The target was UBX domain-containing protein 4.

Target sequence: MGHHHHHHMSTVARIQFRLPDGSSFTNQFPSDAPLEEARQFAAQTVGNTYGNFSLATMFPRREFTKEDYKKKLLDLELAPSASVVLLPAG

Starting antibody Fv, numbered sequentially along each chain (H: marks heavy, L: light, and target residues have no prefix): VH: QVQLVESGGGVVQPGRSLRLSCAASGFTFSSYIMHWVRQAPGKGLEWVALIEIDGSEWYYADSVKGRFTISRDNSKNTVYLQVNTLRAEDTALYYCARMDVSDGNQFFGYLDYWGQGTLVTVSS VL: QSVLTQPPSVSAAPGQMVTISCSGSSSNDYIFGMSWYQHLPGTAPKLLIYDNTRRASGIPDRFSGSKSGTSVTLGITGLQTGDEADYYCGTLDVIIMRWVFGGGTKLTVL

Structure prediction before any mutation:
Amino acid sequence: MGHHHHHHMSTVARIQFRLPDGSSFTNQFPSDAPLEEARQFAAQTVGNTYGNFSLATMFPRREFTKEDYKKKLLDLELAPSASVVLLPAG
Amino acid sequence: QVQLVESGGGVVQPGRSLRLSCAASGFTFSSYIMHWVRQAPGKGLEWVALIEIDGSEWYYADSVKGRFTISRDNSKNTVYLQVNTLRAEDTALYYCARMDVSDGNQFFGYLDYWGQGTLVTVSS
Amino acid sequence: QSVLTQPPSVSAAPGQMVTISCSGSSSNDYIFGMSWYQHLPGTAPKLLIYDNTRRASGIPDRFSGSKSGTSVTLGITGLQTGDEADYYCGTLDVIIMRWVFGGGTKLTVL
Repeated sequence: MGHHHHHHMSTVARIQFRLPDGSSFTNQFPSDAPLEEARQFAAQTVGNTYGNFSLATMFPRREFTKEDYKKKLLDLELAPSASVVLLPAG
Repeated sequence: QVQLVESGGGVVQPGRSLRLSCAASGFTFSSYIMHWVRQAPGKGLEWVALIEIDGSEWYYADSVKGRFTISRDNSKNTVYLQVNTLRAEDTALYYCARMDVSDGNQFFGYLDYWGQGTLVTVSS
Repeated sequence: QSVLTQPPSVSAAPGQMVTISCSGSSSNDYIFGMSWYQHLPGTAPKLLIYDNTRRASGIPDRFSGSKSGTSVTLGITGLQTGDEADYYCGTLDVIIMRWVFGGGTKLTVL
């Protein structure tokens, strides 16, 4: 407490995950959580359905790399909200 | 009211070039991804190209890659298609269309408004 | 590359119903979601349905979209002679960032 600045800056990231079958699901994460936390949530939610997969944004097109999964959702511009797609490896 | 007006079509010989333009009005042009789509006589719709809202990225159909260049000038509310090394199979009515892709949207975009098209005829 | 398959034609009498299917060549064709376009002779294409099921602004509710598994379908009820047109499904192939249309379906109202 004791901030003069308002809580307009997001402390959460609301992420929609778009699946290869066209369905989707949404979850909230701390905005300072690593992208890996979002990926692990998606993996747990879909189980083995898509095997190994990566996450990507569409517009702009960005498929997240191994190094990106260590970065905070906020630093990847995925807060306060974003949509990502699950891309099966092959 | 949303309006897209294509121009720059015409009759040209194979191997020649044209510059197609699509002038936009009635909406915030810099917020929309723009597409070119064509229809050859007696054929279906064929997607040609798209360009990101700031012009930083672009994508092409295989049939035109290396010959066509999409560009935009957001200060003039205009998207362009430079069509080079024209072939008979490039004869078509060329449409521009816009696509809204919103950050944080729970669904992806679609081609919600189209122009009336500009005709390119490639004849020997 | 993605291929979207539609029947080449469908027909029915005024007041009846038709469905038009759209199927992709791989699961990647369904990630972005299908949109449907009406192309009347001599006019620009018009968006009917987006994200599989959502009706575009101003489109009457006798046009509907549905998806069940890999079955993506445009439904048109209460057919009118003005519905005679070509109908296209479209989507983005998210792997290569290329838009694709189906081959189109000619609707004849008999």

All structures and binding outcomes described here were computed, not measured.

The first mutant combined H:leucine 50 to proline, H:phenylalanine 108 to tyrosine and L:phenylalanine 32 to tryptophan. Per the model, these mutations probably impaired recognition of the target severely. Originally, H:Leu50 in CDR-H2 grazed Phe59, H:Phe108 in CDR-H3 lay against Arg18, Met58 and Val85, and L:Phe32 in CDR-L1 made a backbone hydrogen bond to Arg18. The mutant could not be placed reliably, and no single mutation could be blamed. The starting design remained the current lead.

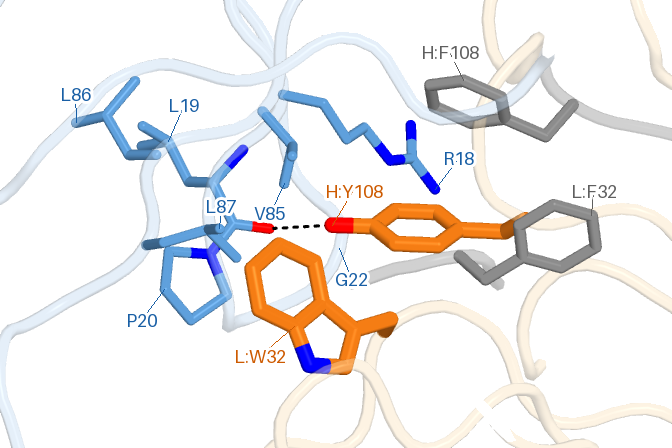
L:Phenylalanine 32 to tryptophan and H:phenylalanine 108 to tyrosine near Arg18, Pro20 and Val85, with old side chains gray, new ones orange and target residues blue. In every panel, a dashed line is a polar contact in that particular model; the text follows the consensus of the predictions, so the two can differ.

With L:aspartate 51 to tyrosine in place, predicted binding was far weaker than for the current lead. The CDR-L2 aspartate had formed a salt bridge with Arg18, which a neutral ring cannot reproduce. No dependable binding geometry emerged, plausibly reflecting that loss, and the aspartate was kept.

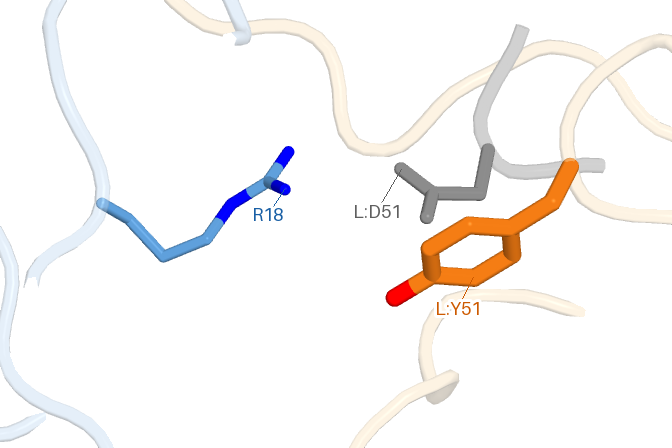
L:Aspartate 51 to tyrosine beside Arg18.

In CDR-H3, H:glutamine 106 to phenylalanine strengthened predicted binding. Glutamine had rested against Gln16 alone, whereas the ring also reached Arg14, Thr26, Ser81 and Ala82. Although mostly polar, these strand residues offer carbon surfaces that a flat ring can cover. That gain apparently outweighed H:Phe108 losing contact with Arg18 and Val85, and the mutant became the current lead.

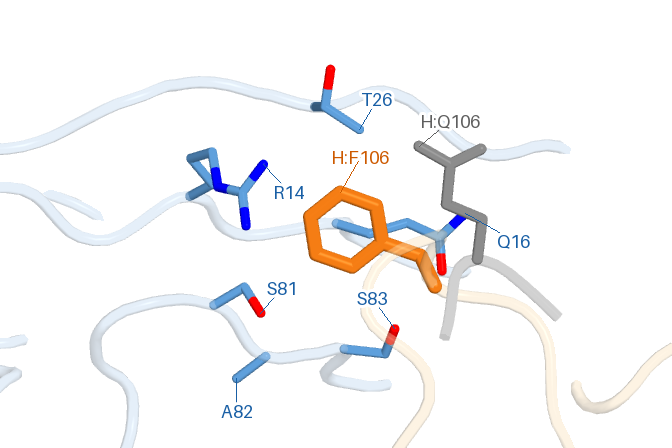
H:Glutamine 106 to phenylalanine among Arg14, Gln16, Thr26, Ser81 and Ala82.

Applied together, H:leucine 50 to glycine, H:phenylalanine 107 to arginine and L:aspartate 51 to serine were predicted to be highly detrimental. H:Leu50 had brushed Phe59, and H:Phe107 had brushed Gln16 and Arg18. Removing the acidic partner of Arg18 while adding a positive charge nearby may have been costly, but there was no trustworthy complex to check this against. The current lead stood.

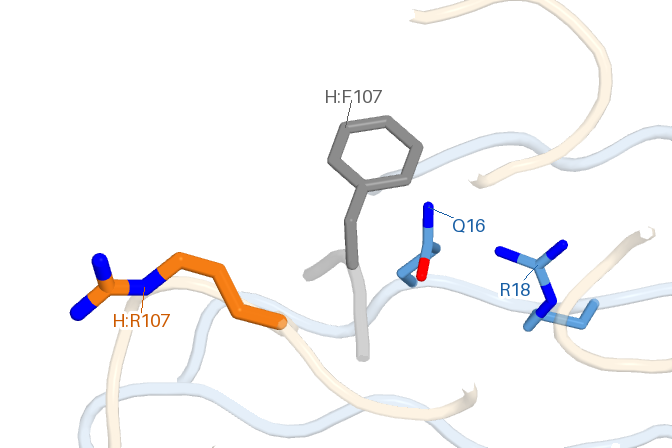
H:Phenylalanine 107 to arginine near Gln16 and Arg18, with the mutant laid onto the earlier design's pose.

The next mutant carried H:phenylalanine 106 to tyrosine, L:serine 27 to tryptophan and L:aspartate 51 to tyrosine. According to the model, it probably recognized the target less well. H:Tyr106 hydrogen-bonded to Arg14 and, through its backbone, to Arg18, but lost Thr26. In CDR-L1, L:Trp27 covered Pro20, Leu87 and Pro88, where serine had only skimmed Pro20. L:Tyr51 traded the salt bridge for hydrogen bonds to Ser24 and the Gly22 backbone. The additions may not have repaid the lost charge pairing, and none was carried forward.

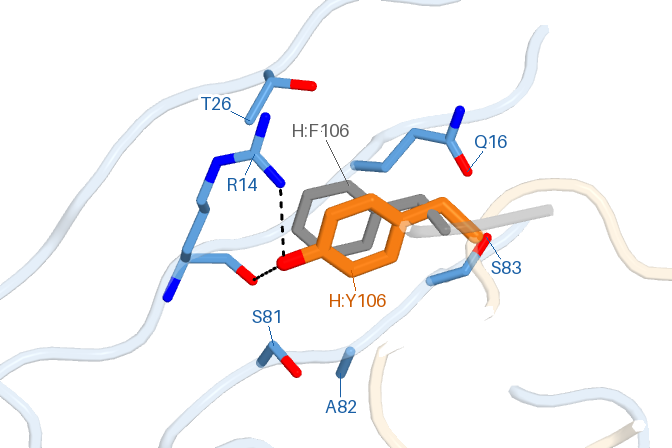
H:Phenylalanine 106 to tyrosine with Arg14, Gln16, Thr26 and Ser81.

With H:serine 31 to aspartate, L:aspartate 29 to methionine and L:isoleucine 31 to methionine in place, computed binding was far stronger than for the current lead. Neither H:31 in CDR-H1 nor L:29 in CDR-L1 touched the target consistently, before or after. L:Met31 kept the backbone hydrogen bond to Arg18 and the contacts with Pro20 and Val85, while its other packing shifted from Arg18 to Leu19. Framework residue L:Lys67 also settled against Gly22. Flexible methionine may fit this nonpolar patch better than branched isoleucine, but its contribution was not isolated. All three mutations entered the current lead.

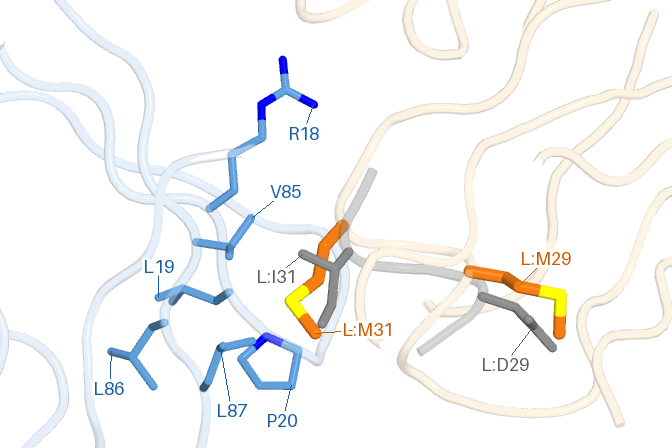
L:Isoleucine 31 to methionine and L:aspartate 29 to methionine, shown with Arg18, Leu19, Pro20 and Val85.

In CDR-H3, H:phenylalanine 106 to glycine weakened modelled binding. The ring's broad contact with the strands and a backbone hydrogen bond to Arg18 gave way to glancing contact with Gln16 and Ser83. This supported the idea that the patch rewards a large side chain, and phenylalanine stayed.

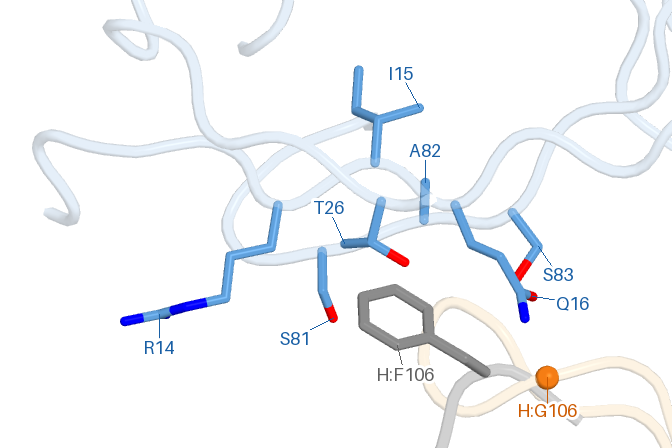
H:Phenylalanine 106 to glycine with Arg14, Gln16, Thr26 and Ser83.

Applied to this binder, H:phenylalanine 106 to glutamine, H:phenylalanine 108 to glutamine and L:isoleucine 95 to glutamine were predicted to be detrimental. H:Gln106 merely grazed Ser83, and H:Gln108 gave up Arg18, Met58, Ser83 and Val85. In CDR-L3, L:Gln95 made a backbone hydrogen bond to Arg61, which isoleucine had only brushed. The lost packing probably outweighed that bond, and the mutant was set aside.

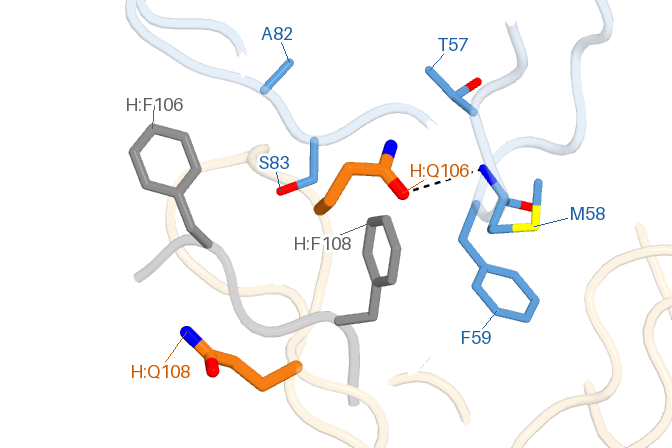
H:Phenylalanine 106 to glutamine and H:phenylalanine 108 to glutamine with Met58, Phe59 and Ser83, the old binder laid onto the new pose.

Per the model, H:isoleucine 33 to glutamate probably impaired recognition. This CDR-H1 position still met Phe59, and H:Val101 joined it there, but L:Phe32 lost its backbone hydrogen bond to Arg18. A carboxylate pays to shed water beside a nonpolar ring, so the contact may have persisted while becoming less favorable. Isoleucine was retained.

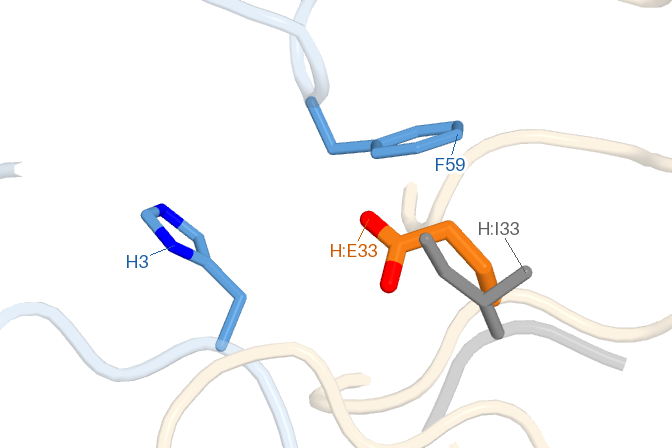
H:Isoleucine 33 to glutamate with the target's Phe59 and His3.

With L:leucine 92 to proline in CDR-L3, binding was expected to be weaker than for the current lead. Leucine had leaned on Phe59, whereas proline met Met58 instead. L:Phe32 picked up Arg18 and Val85, while L:Lys67 stopped packing against Gly22. The shorter, rigid residue likely left Phe59 less well enclosed, and it was not adopted.

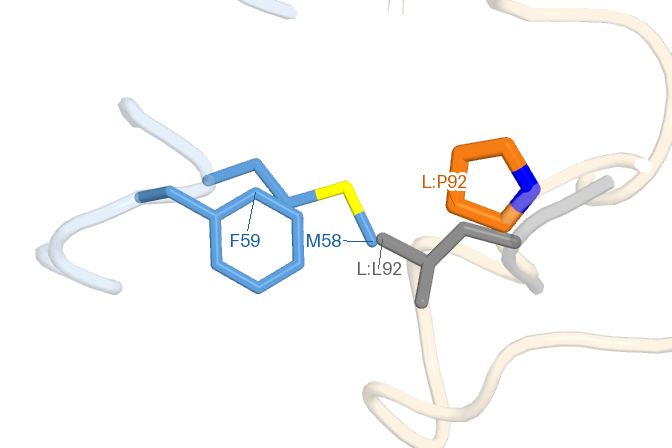
L:Leucine 92 to proline beside Met58 and Phe59.

At the same position, L:leucine 92 to arginine greatly weakened predicted binding. The model found no convincing arrangement of the complex. A long, charged side chain presumably suited the nonpolar surroundings of Phe59 even less than proline had, so leucine remained.

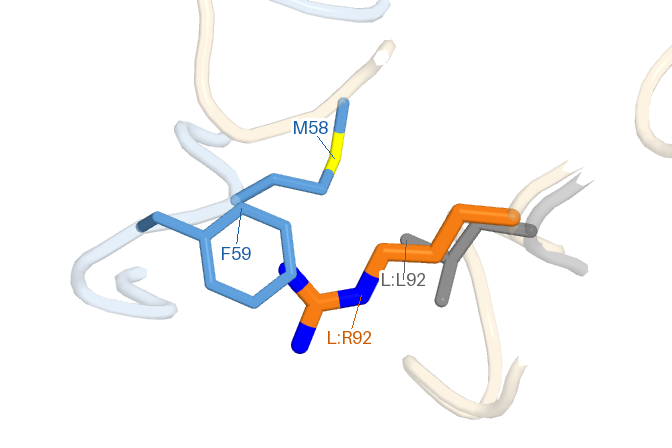
L:Leucine 92 to arginine near Met58 and Phe59, with the mutant laid onto the earlier design's pose.

Applied to the current lead, H:phenylalanine 108 to proline was predicted to be roughly neutral. Proline held on to Arg18 but lost Met58, Ser83 and Val85, while H:Phe106 gained a backbone hydrogen bond to Ser83. That bond, or a stiffer loop, may have offset the smaller contact surface. The current lead was unchanged.

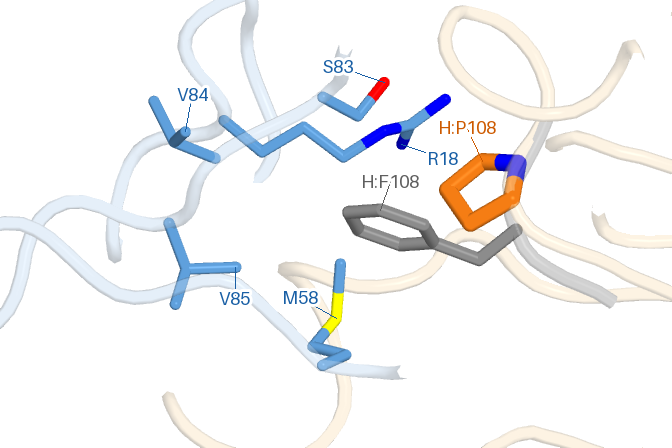
H:Phenylalanine 108 to proline with Arg18, Met58, Ser83 and Val85.

The model indicated that L:isoleucine 95 to arginine probably enhanced recognition. Isoleucine had scarcely reached Arg61 and Leu87. Arginine lay against Leu87 and hydrogen-bonded to the Pro88 backbone, suggesting that its long carbon stem and polar tip suited a nonpolar side chain next to an available carbonyl. This mutant became the current lead.

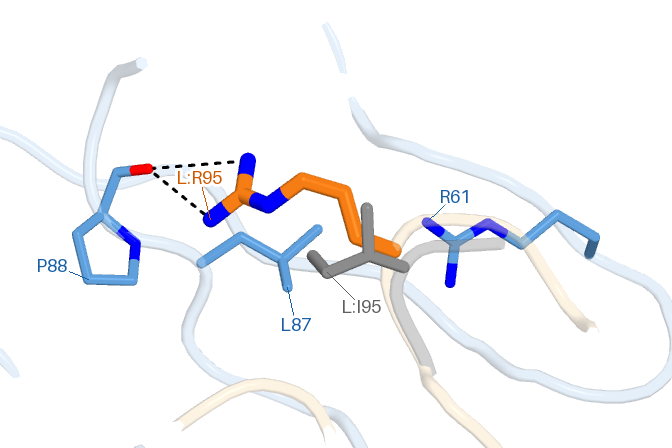
L:Isoleucine 95 to arginine with Arg61, Leu87 and Pro88.

With L:tyrosine 30 to glycine in place, predicted binding was far weaker than for the current lead. Tyrosine had lightly touched Pro20, Asp21 and Gly22, and glycine skimmed only Gly22. Elsewhere, L:Phe32 exchanged Phe59 for Arg18 and Val85, and H:Glu57 lost its hydrogen bond to the Arg61 backbone. The tyrosine's own contacts did not explain so large a drop, but it may have held CDR-L1 in shape. It was kept.

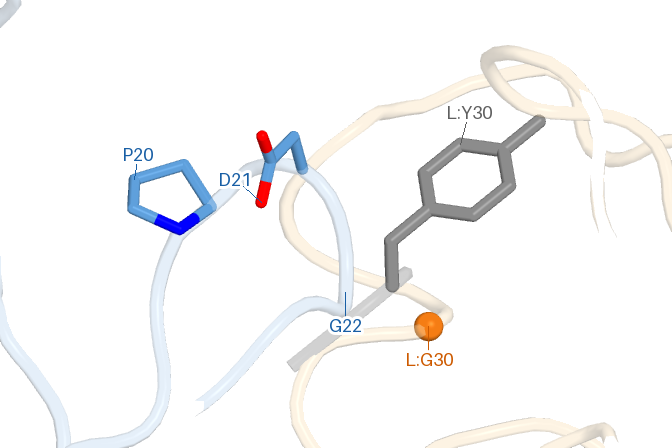
L:Tyrosine 30 to glycine near Pro20, Asp21 and Gly22.

Across three loops, H:glycine 109 to tyrosine, L:phenylalanine 32 to leucine and L:valine 94 to alanine sharply weakened computed binding. H:Tyr109 reached Met58 and Phe59, where glycine had made no lasting contact. L:Leu32 kept Met58 but swapped Phe59 for Arg18, and L:Ala94 preserved valine's contacts with Met58 and Arg61. H:Phe107 and L:Tyr30 gained hydrogen bonds to Arg18, yet H:Phe106 lost Arg14, Ser81 and Ala82, perhaps the more valuable interactions. The mutant was dropped.

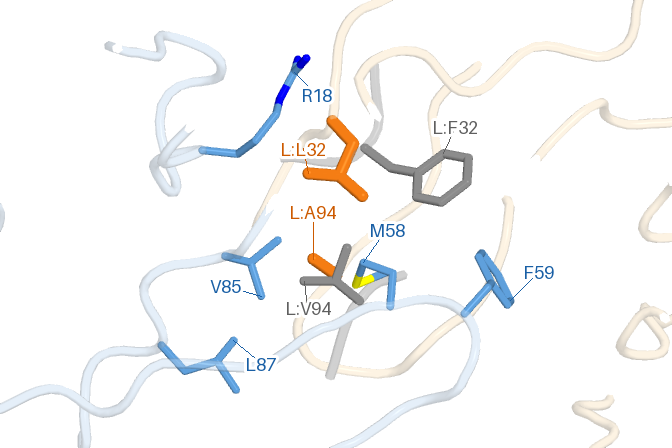
L:Valine 94 to alanine and L:phenylalanine 32 to leucine with Arg18, Met58 and Phe59.

Applied alone, H:glycine 109 to tyrosine was predicted to be detrimental. The new CDR-H3 ring again met Met58 and Phe59, while L:Phe32 left Phe59 for Arg18, Ser83 and Val85. H:Phe106 lost Thr26, and L:Lys67 lost Gly22. Tyrosine seemed to compete for surface that was already well covered, and glycine stayed. The larger drop in the preceding mutant suggested a further cost from one or both of its light-chain mutations.

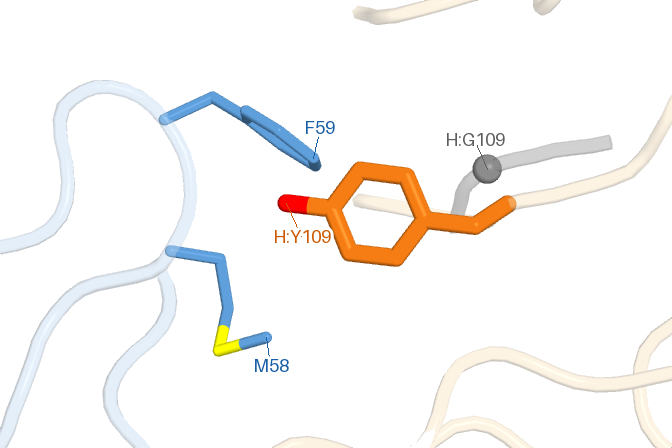
H:Glycine 109 to tyrosine beside Met58 and Phe59.

The best design overall carried H:Asp31, H:Phe106, L:Met29, L:Met31 and L:Arg95. It was predicted to bind far better than the starting antibody, with a confidently modelled interface.

Final sequence: VH: QVQLVESGGGVVQPGRSLRLSCAASGFTFSDYIMHWVRQAPGKGLEWVALIEIDGSEWYYADSVKGRFTISRDNSKNTVYLQVNTLRAEDTALYYCARMDVSDGNFFFGYLDYWGQGTLVTVSS VL: QSVLTQPPSVSAAPGQMVTISCSGSSSNMYMFGMSWYQHLPGTAPKLLIYDNTRRASGIPDRFSGSKSGTSVTLGITGLQTGDEADYYCGTLDVRIMRWVFGGGTKLTVL

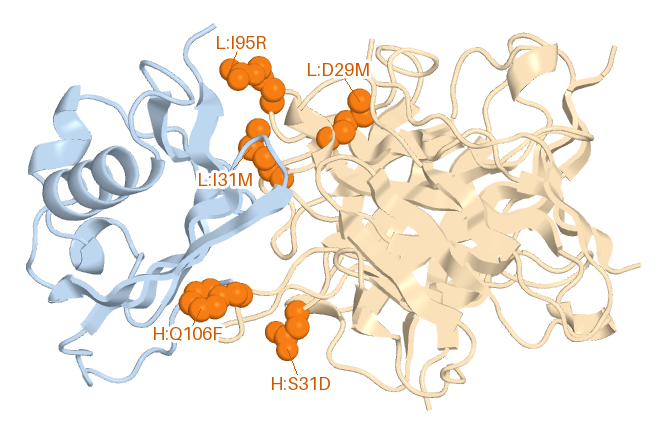
The whole final complex, with the target pale blue, the binder pale orange and side chains that differ from the start as orange spheres.

For this target, the predictions favored a nonpolar enclosure around Met58 and Phe59, built from H:Ile33, H:Leu50, H:Met99, L:Phe32, L:Leu92, L:Val94 and L:Met97. They favored phenylalanine at H:106 across the strands bearing Arg14, Gln16 and Ala82, and aspartate at L:51 to pair with Arg18. A long hydrogen-bond donor, arginine, suited L:95 beside Leu87 and Pro88. Methionine at L:31 covered Leu19, Pro20 and Val85, though its predicted benefit was seen only together with H:Asp31 and L:Met29. H:108 was more forgiving, tolerating proline.

The predictions disfavored charge at H:33 or L:92, proline at L:92, removal of the Arg18 salt bridge, a bulky ring at H:109, and glycine at H:106 or L:30. On the whole, they favored extending contact from lightly engaged positions while leaving the partners of Arg18 and Phe59 in place.